Researcher: The target is fumarate hydratase, with the sequence: MSAPDPYEPMFSALCREVGYCLHAKGQKKVIEALPKGLDAAVRAVFAAEGVDEPNAPGDVKRAVRECLKANLPAA

The starting minibinder is: SEEERAVRLAVRAVKSMSVKEFMVFFKGFLEAVETGDRDRMLGYAKRIARLLKGEEYDLVVKKLTSEEGRRIMERVRERYLELKRAQ

Predicted starting complex, target first:
């Protein structure tokens, strides 16, 4: 039996609402990026999906950022 | 037809993606279809439909998550690659 994954709701929302459905390796990279700031986590999402983040549409970047922000686990 | 329109709208939505990004997206969508993972299919459809307006959003989400979704996405891939070849 393992502890609940506090990040599962975040990655579920990211997939279902924005369409960035990361596999476990990509999820781990996003989690590792979160202490560096939300922007680093956003870059990790795009890197996991093969996206050159500077060229991503601005509304897509905002959607990912807002989804992560809204679904961060409580401290 | 609704299928042909969905193909054109989806192509319009993905045309700015790099080939690398598009192929990751395309393979992810097909994997979701093959495994019957409807949450992932819906997520992928919303990802590209979000670049569209109003009823265009609804049509693309509806068609990509339908029985026709695989065929539609394969037609999108064909048109996308044709557009990138022309650049």
């Amino acid at each position: 039996m393992s502890a609940p994954d506090p990040y599962e709701p975040m990655f579920s929302a990211l997939c279902r609402e924005v369409g960035y459905c990361l596999h476990a390796k990509g999820q781990k990279k996003v989690i590792e990026a979160l202490p560096k700031g939300l922007d680093a986590a956003v870059r990790a999402v795009f890197a996991a999906e093969g996206v050159d983040e500077p060229n991503a549409p601005g509304d897509v970047k905002r959607a990912v950022r807002e989804c992560l922000k809204a679904n961060l686990p409580a401290a | 037809s609704e299928e042909e329109r969905a193909v054109r709208l989806a192509v319009r939505a993905v045309k700015s993606m790099s080939v690398k990004e598009f192929m990751v997206f395309f393979k992810g969508f097909l994997e979701a279809v093959e495994t019957g993972d409807r949450d992932r299919m819906l997520g992928y459809a919303k990802r590209i439909a979000r670049l569209l307006k109003g009823e265009e959003y609804d049509l693309v989400v509806k068609k990509l998550t339908s029985e026709e979704g695989r065929r539609i996405m394969e037609r999108v891939r064909e048109r996308y690659l044709e557009l990138k070849r022309a650049q």

Modeller: Every structure and outcome here is a model's prediction, untested by experiment.

Researcher: Take binder mutations E to Q at position 21, Y to F at 44, R to S at 47 and R to Y at 50. Is their predicted effect enhancing, neutral or detrimental?

Modeller: Strongly detrimental, with no reliable predicted pose. In the starting design, binder R47 hydrogen-bonds to the backbone of target G19, packs against G19 and Y20, and forms a salt bridge with E49. Serine is short and uncharged, a plausible cause, though simultaneous mutations share the blame.

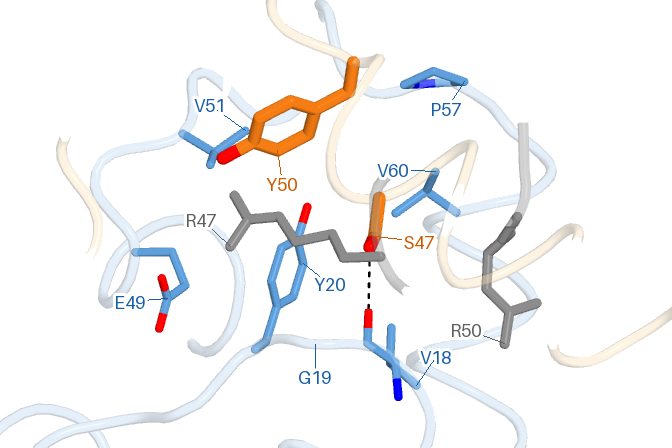
R to S at 47 and R to Y at 50 near target G19, Y20 and E49, with old side chains gray, new ones orange and target residues blue. Dashes in these pictures mark polar contacts in a single prediction; the text follows the consensus of the predictions, so the two can differ.

Researcher: Against the running best, does predicted binding improve with E to Y at position 21, R to F at 40, R to V at 50 and L to K at 51?

Modeller: No, it declines, and the pose is uncertain. Binder R40 lies against target C15 and C21, while R40 and R50 hydrogen-bond to the backbones of target C21 and E17, respectively. Phenylalanine and valine side chains cannot donate those bonds.

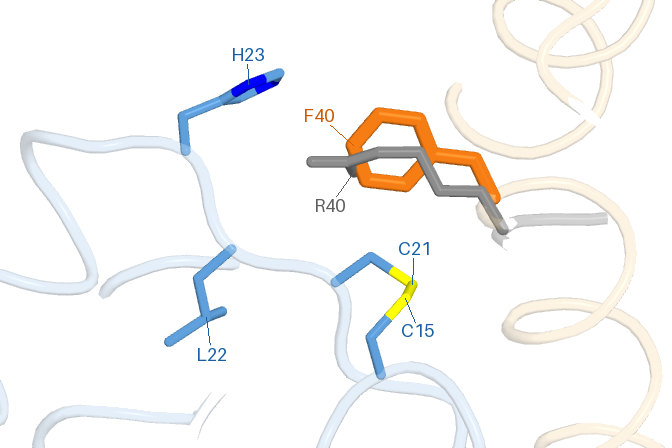
R to F at 40 near target C15, C21, L22 and H23.

Researcher: What affinity change is expected from K to Q at position 20, E to F at 31 and D to R at 39?

Modeller: A large decrease, without a dependable pose. Binder D39 rests against target R16, so arginine there may bring like charges together.

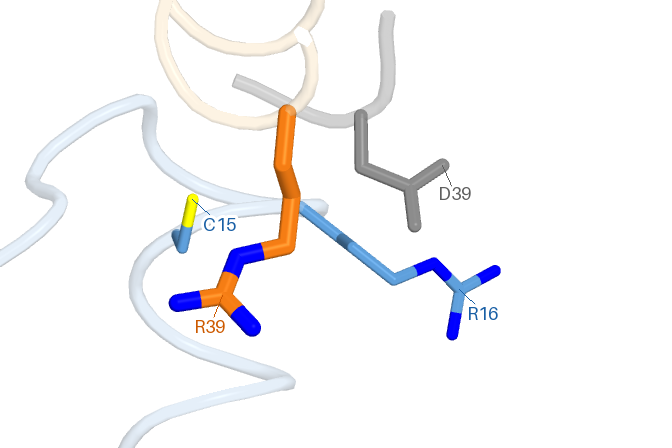
D to R at 39 near target C15 and R16.

Researcher: Are E to F at position 21, Y to V at 44 and L to A at 51 expected to increase affinity?

Modeller: No, a steep drop is expected, and placement is unclear. Binder E21 packs against target V51, and binder Y44 against target C21. Valine may be too short to replace that ring.

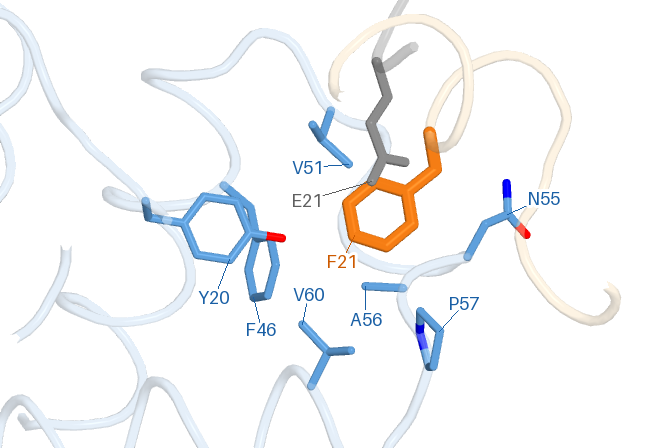
E to F at 21 near target Y20, V51 and P57.

Researcher: Suppose we swap S to D at position 18, E to T at 21, Y to G at 44 and R to K at 47. An upgrade?

Modeller: No, a major predicted downgrade, with no settled pose. Glycine removes the ring beside target C21. Lysine keeps the charge at binder 47 but may not bridge target G19 and E49 as arginine's forked tip can.

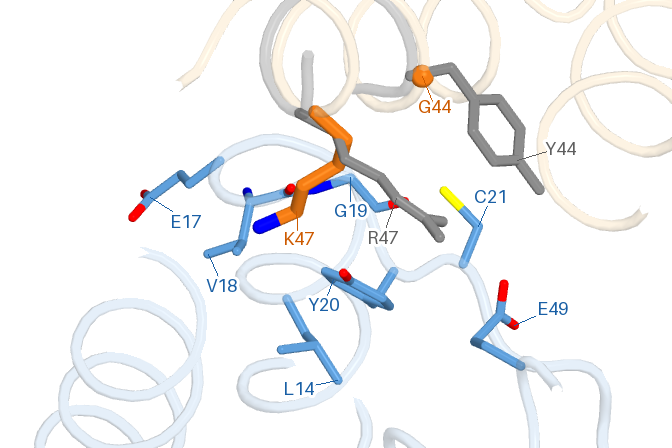
R to K at 47 and Y to G at 44, overlaid on the earlier pose near target G19, C21 and E49.

Researcher: With V to E at position 24, R to A at 40 and Y to F at 44, is predicted binding stronger or weaker?

Modeller: Much weaker, and the arrangement is uncertain. Binder V24 touches target E49, which could repel a glutamate, while alanine at 40 offers little to cover target C15 and C21.

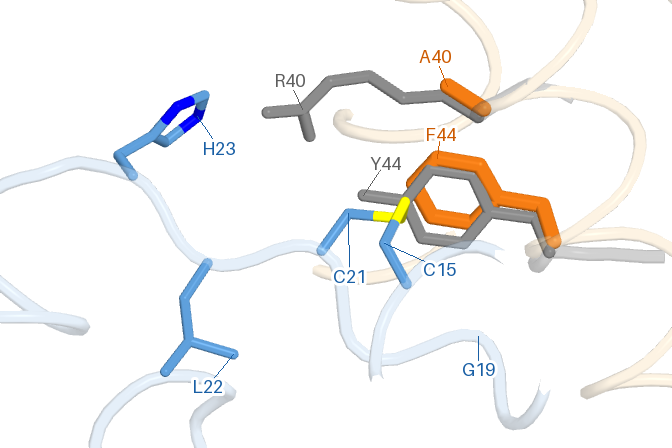
R to A at 40 and Y to F at 44, overlaid on the earlier pose near target C15 and C21.

Researcher: How would you classify G to R at position 28, R to W at 40, L to A at 51 and K to R at 62?

Modeller: Detrimental in the prediction, with no trustworthy pose. Binder G28 and K62 have no stable target contacts, and L51 only grazes target D59 and V60. Replacing binder R40 alters the packing at target C15 and C21, but the contacts don't identify a cause.

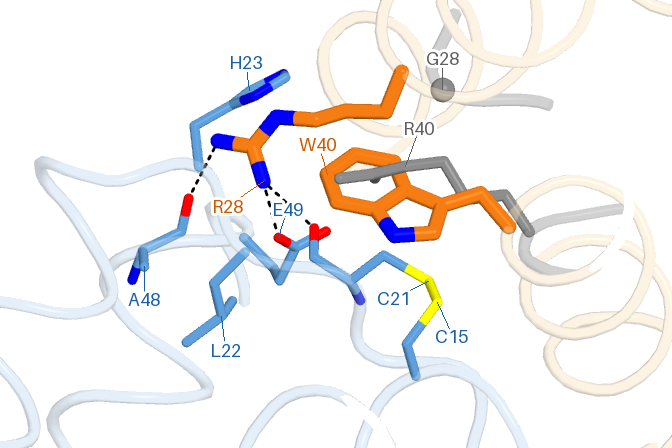
R to W at 40 and G to R at 28 near target C21, H23 and E49.

Researcher: Does predicted binding improve with K to V at position 20, E to D at 21 and R to P at 50?

Modeller: No, it falls sharply, leaving the pose unresolved. Shorter side chains at binder 20 and 21 may miss target G50 and V51. Proline constrains the binder's loop and cannot make R50's hydrogen bond to target E17.

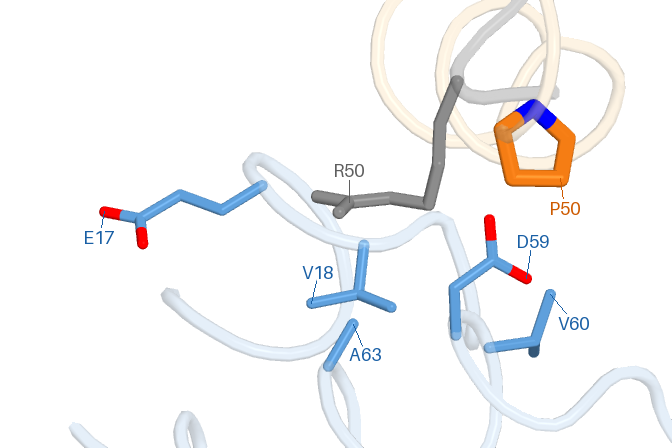
R to P at 50, overlaid on the earlier pose near target E17 and A63.

Researcher: What change is expected from D to Y at position 39, R to W at 47 and L to E at 51?

Modeller: A large loss of predicted affinity, with no clear docking. The binder gives up its acid beside target R16 and its base beside target E49, and aromatic rings replace neither charge.

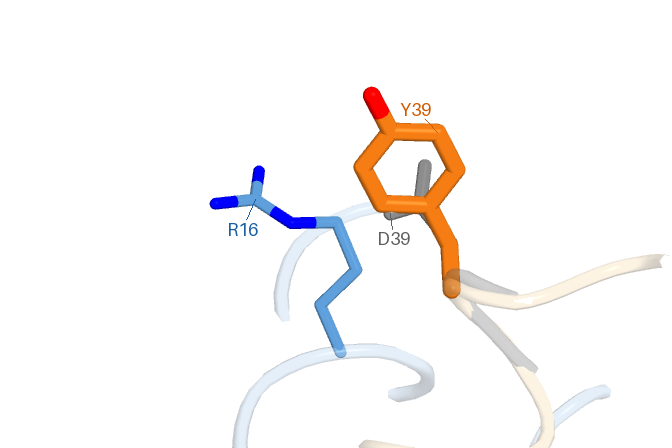
D to Y at 39, overlaid on the earlier pose near target R16.

Researcher: Should S to G at position 16, D to N at 39 and R to A at 47 increase affinity?

Modeller: No, a large decrease is expected, and the pose is doubtful. The same binder charges disappear, this time without added bulk, suggesting that the charges themselves matter.

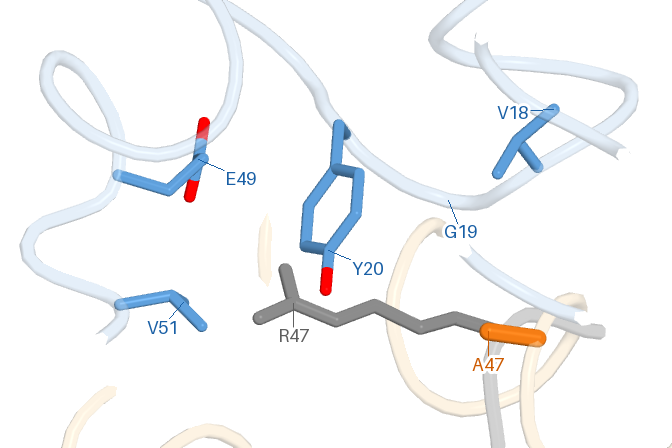
R to A at 47 near target G19, Y20 and E49.

Researcher: Would E to D at position 21, V to A at 24 and G to E at 43 be an upgrade?

Modeller: No, a severe predicted downgrade, lacking a reliable pose. Binder G43 skims target C15, R16, V18 and G19, so glutamate may crowd them. The other mutations shorten the side chains facing target V51 and E49.

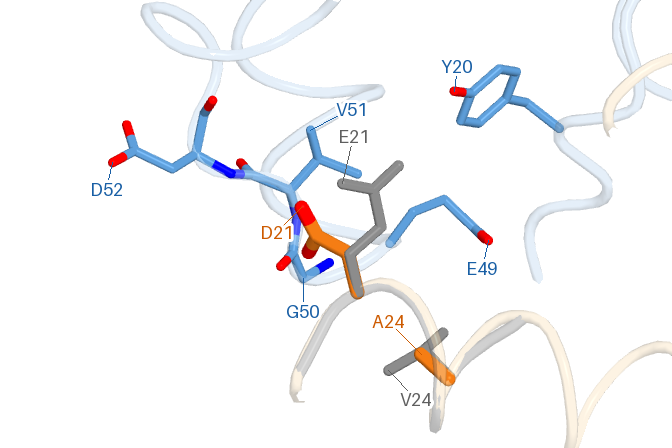
E to D at 21 and V to A at 24, overlaid on the earlier pose near target E49 and V51.

Researcher: Stronger or weaker with E to H at position 21, R to M at 40, R to E at 47 and L to H at 51?

Modeller: Predicted to be far weaker, with uncertain placement. Glutamate at binder 47 would face target E49, probably turning attraction into repulsion.

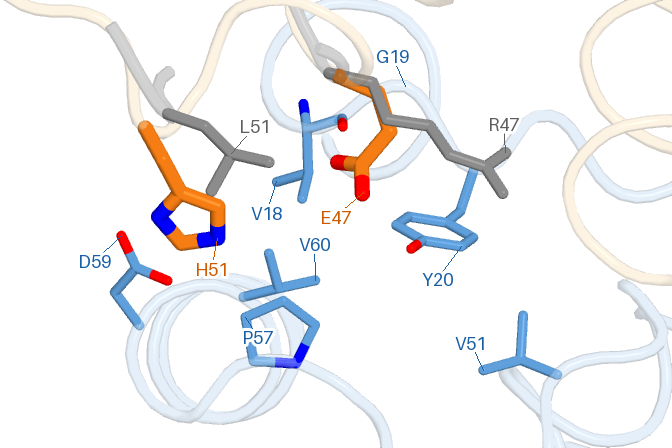
R to E at 47 and L to H at 51, overlaid on the earlier pose near target G19, Y20 and V60.

Researcher: Are V to E at position 19, V to S at 24 and K to L at 46 enhancing, neutral or detrimental?

Modeller: Predicted detrimental, without a firm pose. Binder V19 has no lasting target contact and K46 only brushes target R16 and E17. Serine at 24 may pack less well than valine against target E49.

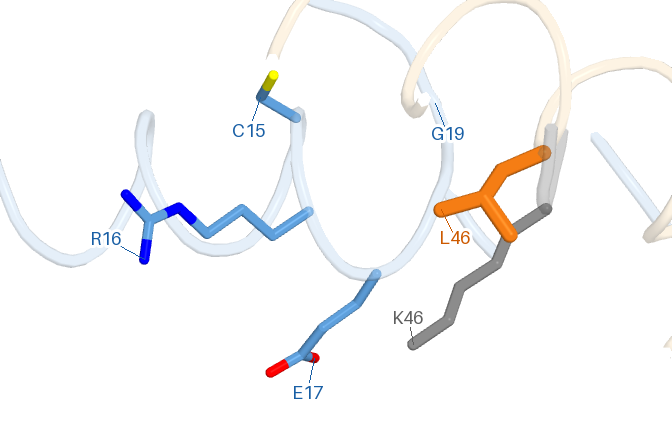
K to L at 46 near target R16 and E17.

Researcher: Does predicted binding improve with V to I at position 24, G to K at 28, D to E at 39 and R to W at 40?

Modeller: Yes, it improves, and this mutant becomes the running best. Binder I24 still packs against target E49. Where glycine had no steady contact, binder K28 forms a salt bridge with target E49, bonds to the C21 backbone and touches H23. Binder E39, longer than aspartate, adds a salt bridge with target R16 and a hydrogen bond to S12. Binder W40 gives up arginine's backbone bond but spreads over target C15, C21, L22 and H23.

Elsewhere, binder E31 and Y44 gain hydrogen bonds to target H23 and C21, respectively, while binder R50 loses its bond to target E17. No mutation earns sole credit, and W40 also appeared in a losing mutant.

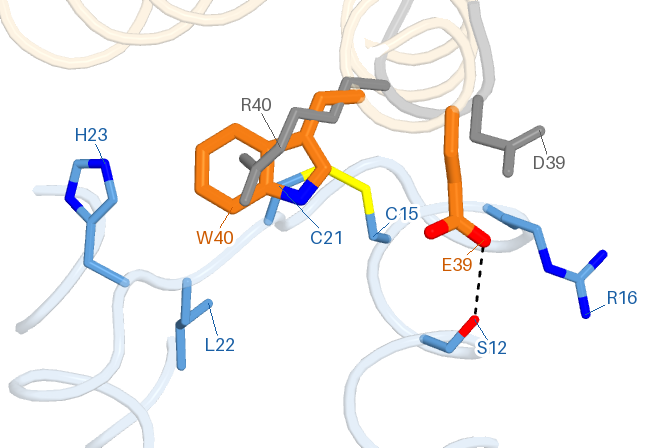
R to W at 40 and D to E at 39 near target S12, R16, C21 and H23.

Researcher: What affinity change is expected from A to G at position 13, K to A at 15 and Y to F at 44?

Modeller: A large increase, so these mutations carry forward too. Binder 13 and 15 make no steady target contact before or after. Binder F44 keeps its packing against target C21 but loses tyrosine's contact with G19 and hydrogen bonds to C21 and E49. Binder E39 gains packing against target S12. These contacts don't explain the gain, and F44 also featured in earlier losses.

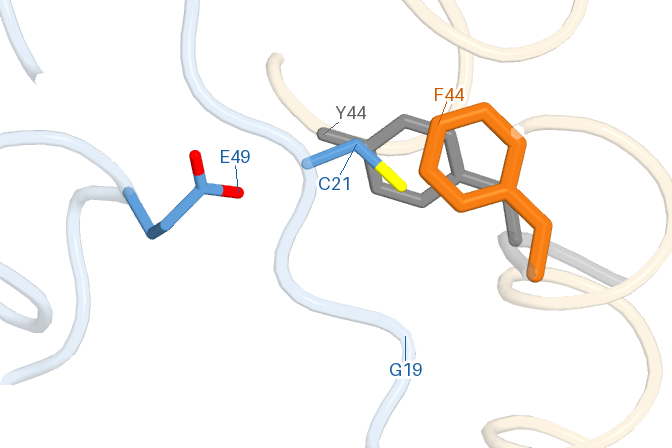
Y to F at 44 near target G19, C21 and E49.

Researcher: Are E to M at position 21, K to H at 28, W to S at 40 and R to W at 50 expected to increase affinity?

Modeller: No, a sharp decrease is expected, with no convincing pose. Serine cannot match binder W40's broad coverage. Binder K28 and R50 now pair with target E49 and D59, respectively, and neither replacement is reliably positive.

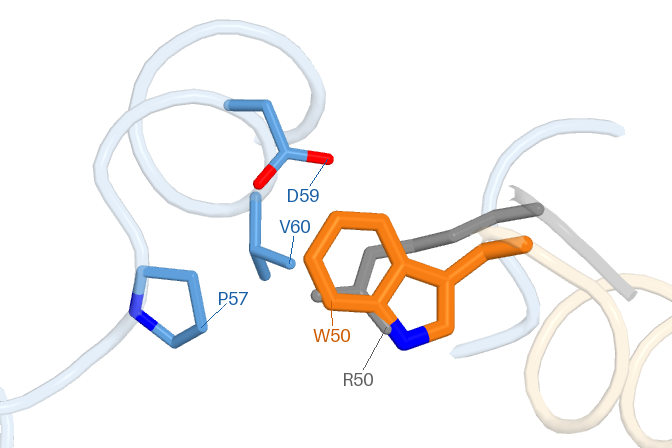
R to W at 50, overlaid on the earlier pose near target D59 and V60.

Researcher: Suppose we swap E to L at position 31, E to Q at 39, L to Y at 42 and R to E at 47. An upgrade?

Modeller: No, a big predicted downgrade, with the pose in doubt. Leucine cannot make binder E31's hydrogen bond to target H23, glutamine lacks the charge for target R16, and glutamate again confronts target E49.

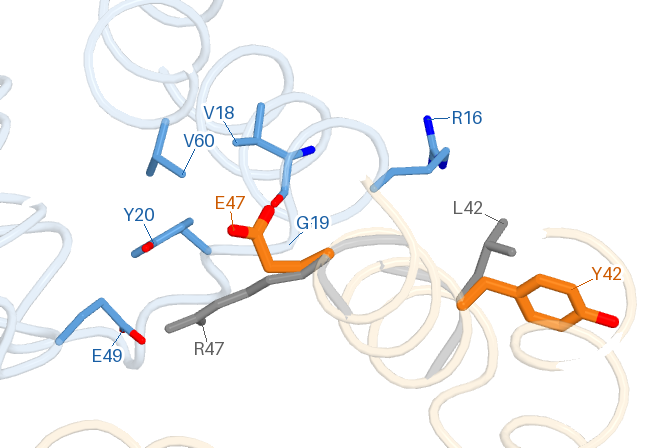
R to E at 47 and L to Y at 42, overlaid on the earlier pose near target R16 and E49.

Researcher: Stronger or weaker than the running best with K to R at position 20, I to R at 24 and L to M at 42?

Modeller: Much weaker, by prediction. Binder 20 loses contact with target G50, and 24 shifts from target E49 to G50, forming no salt bridge. Binder 42 no longer grazes target R16. Binder E39 also loses its salt bridge to target R16, and E31 its packing against target H23, suggesting a wider disturbance.

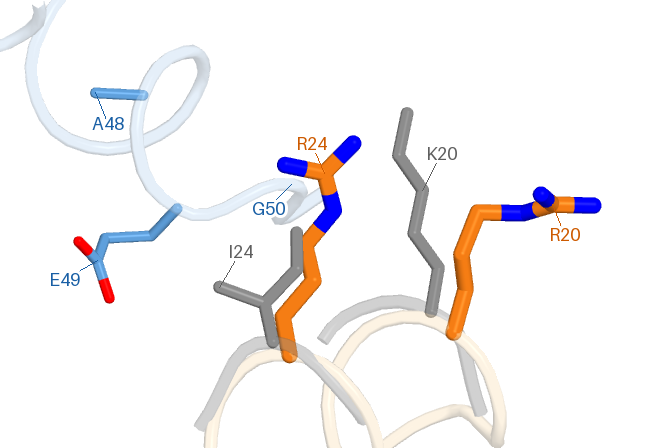
I to R at 24 and K to R at 20 near target A48, E49 and G50.

Researcher: Which design is best overall?

Modeller: The one combining binder G13, A15, I24, K28, E39, W40 and F44. It has a confidently modelled interface and is predicted to bind far better than the start: SEEERAVRLAVRGVASMSVKEFMIFFKKFLEAVETGDREWMLGFAKRIARLLKGEEYDLVVKKLTSEEGRRIMERVRERYLELKRAQ

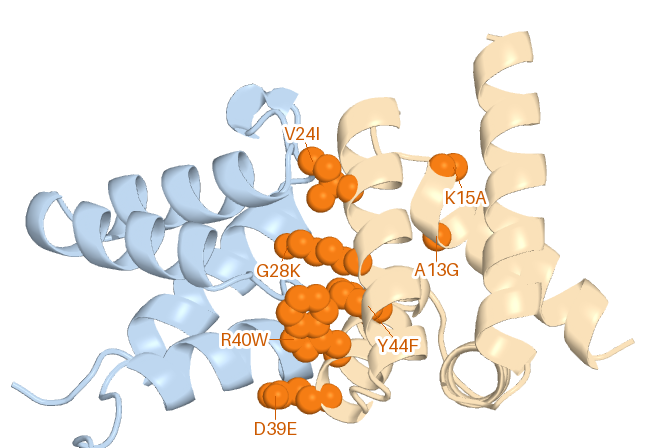
The final complex, with the target pale blue, the binder pale orange and the mutated side chains as orange spheres.

Researcher: What does this target want from a binder?

Modeller: The predictions favor two binder helices gripping the target loop from G19 to H23. Binder W40 and F44 supply aromatic packing around target C21, while binder K28 and R47 bond to the loop's backbone and pair with target E49. Acids suit binder 39, beside target R16 and S12, and 31, beside target H23. Binder R50 pairs with target D59, and binder K20, E21 and I24 pack along target E49 to V51, with a branched hydrophobic residue favored at 24.

They disfavor acids facing target E49, losing the acid beside target R16, replacing binder R47, and small side chains at binder 40 or 44. Because mutations always come in groups, each preference remains an inference.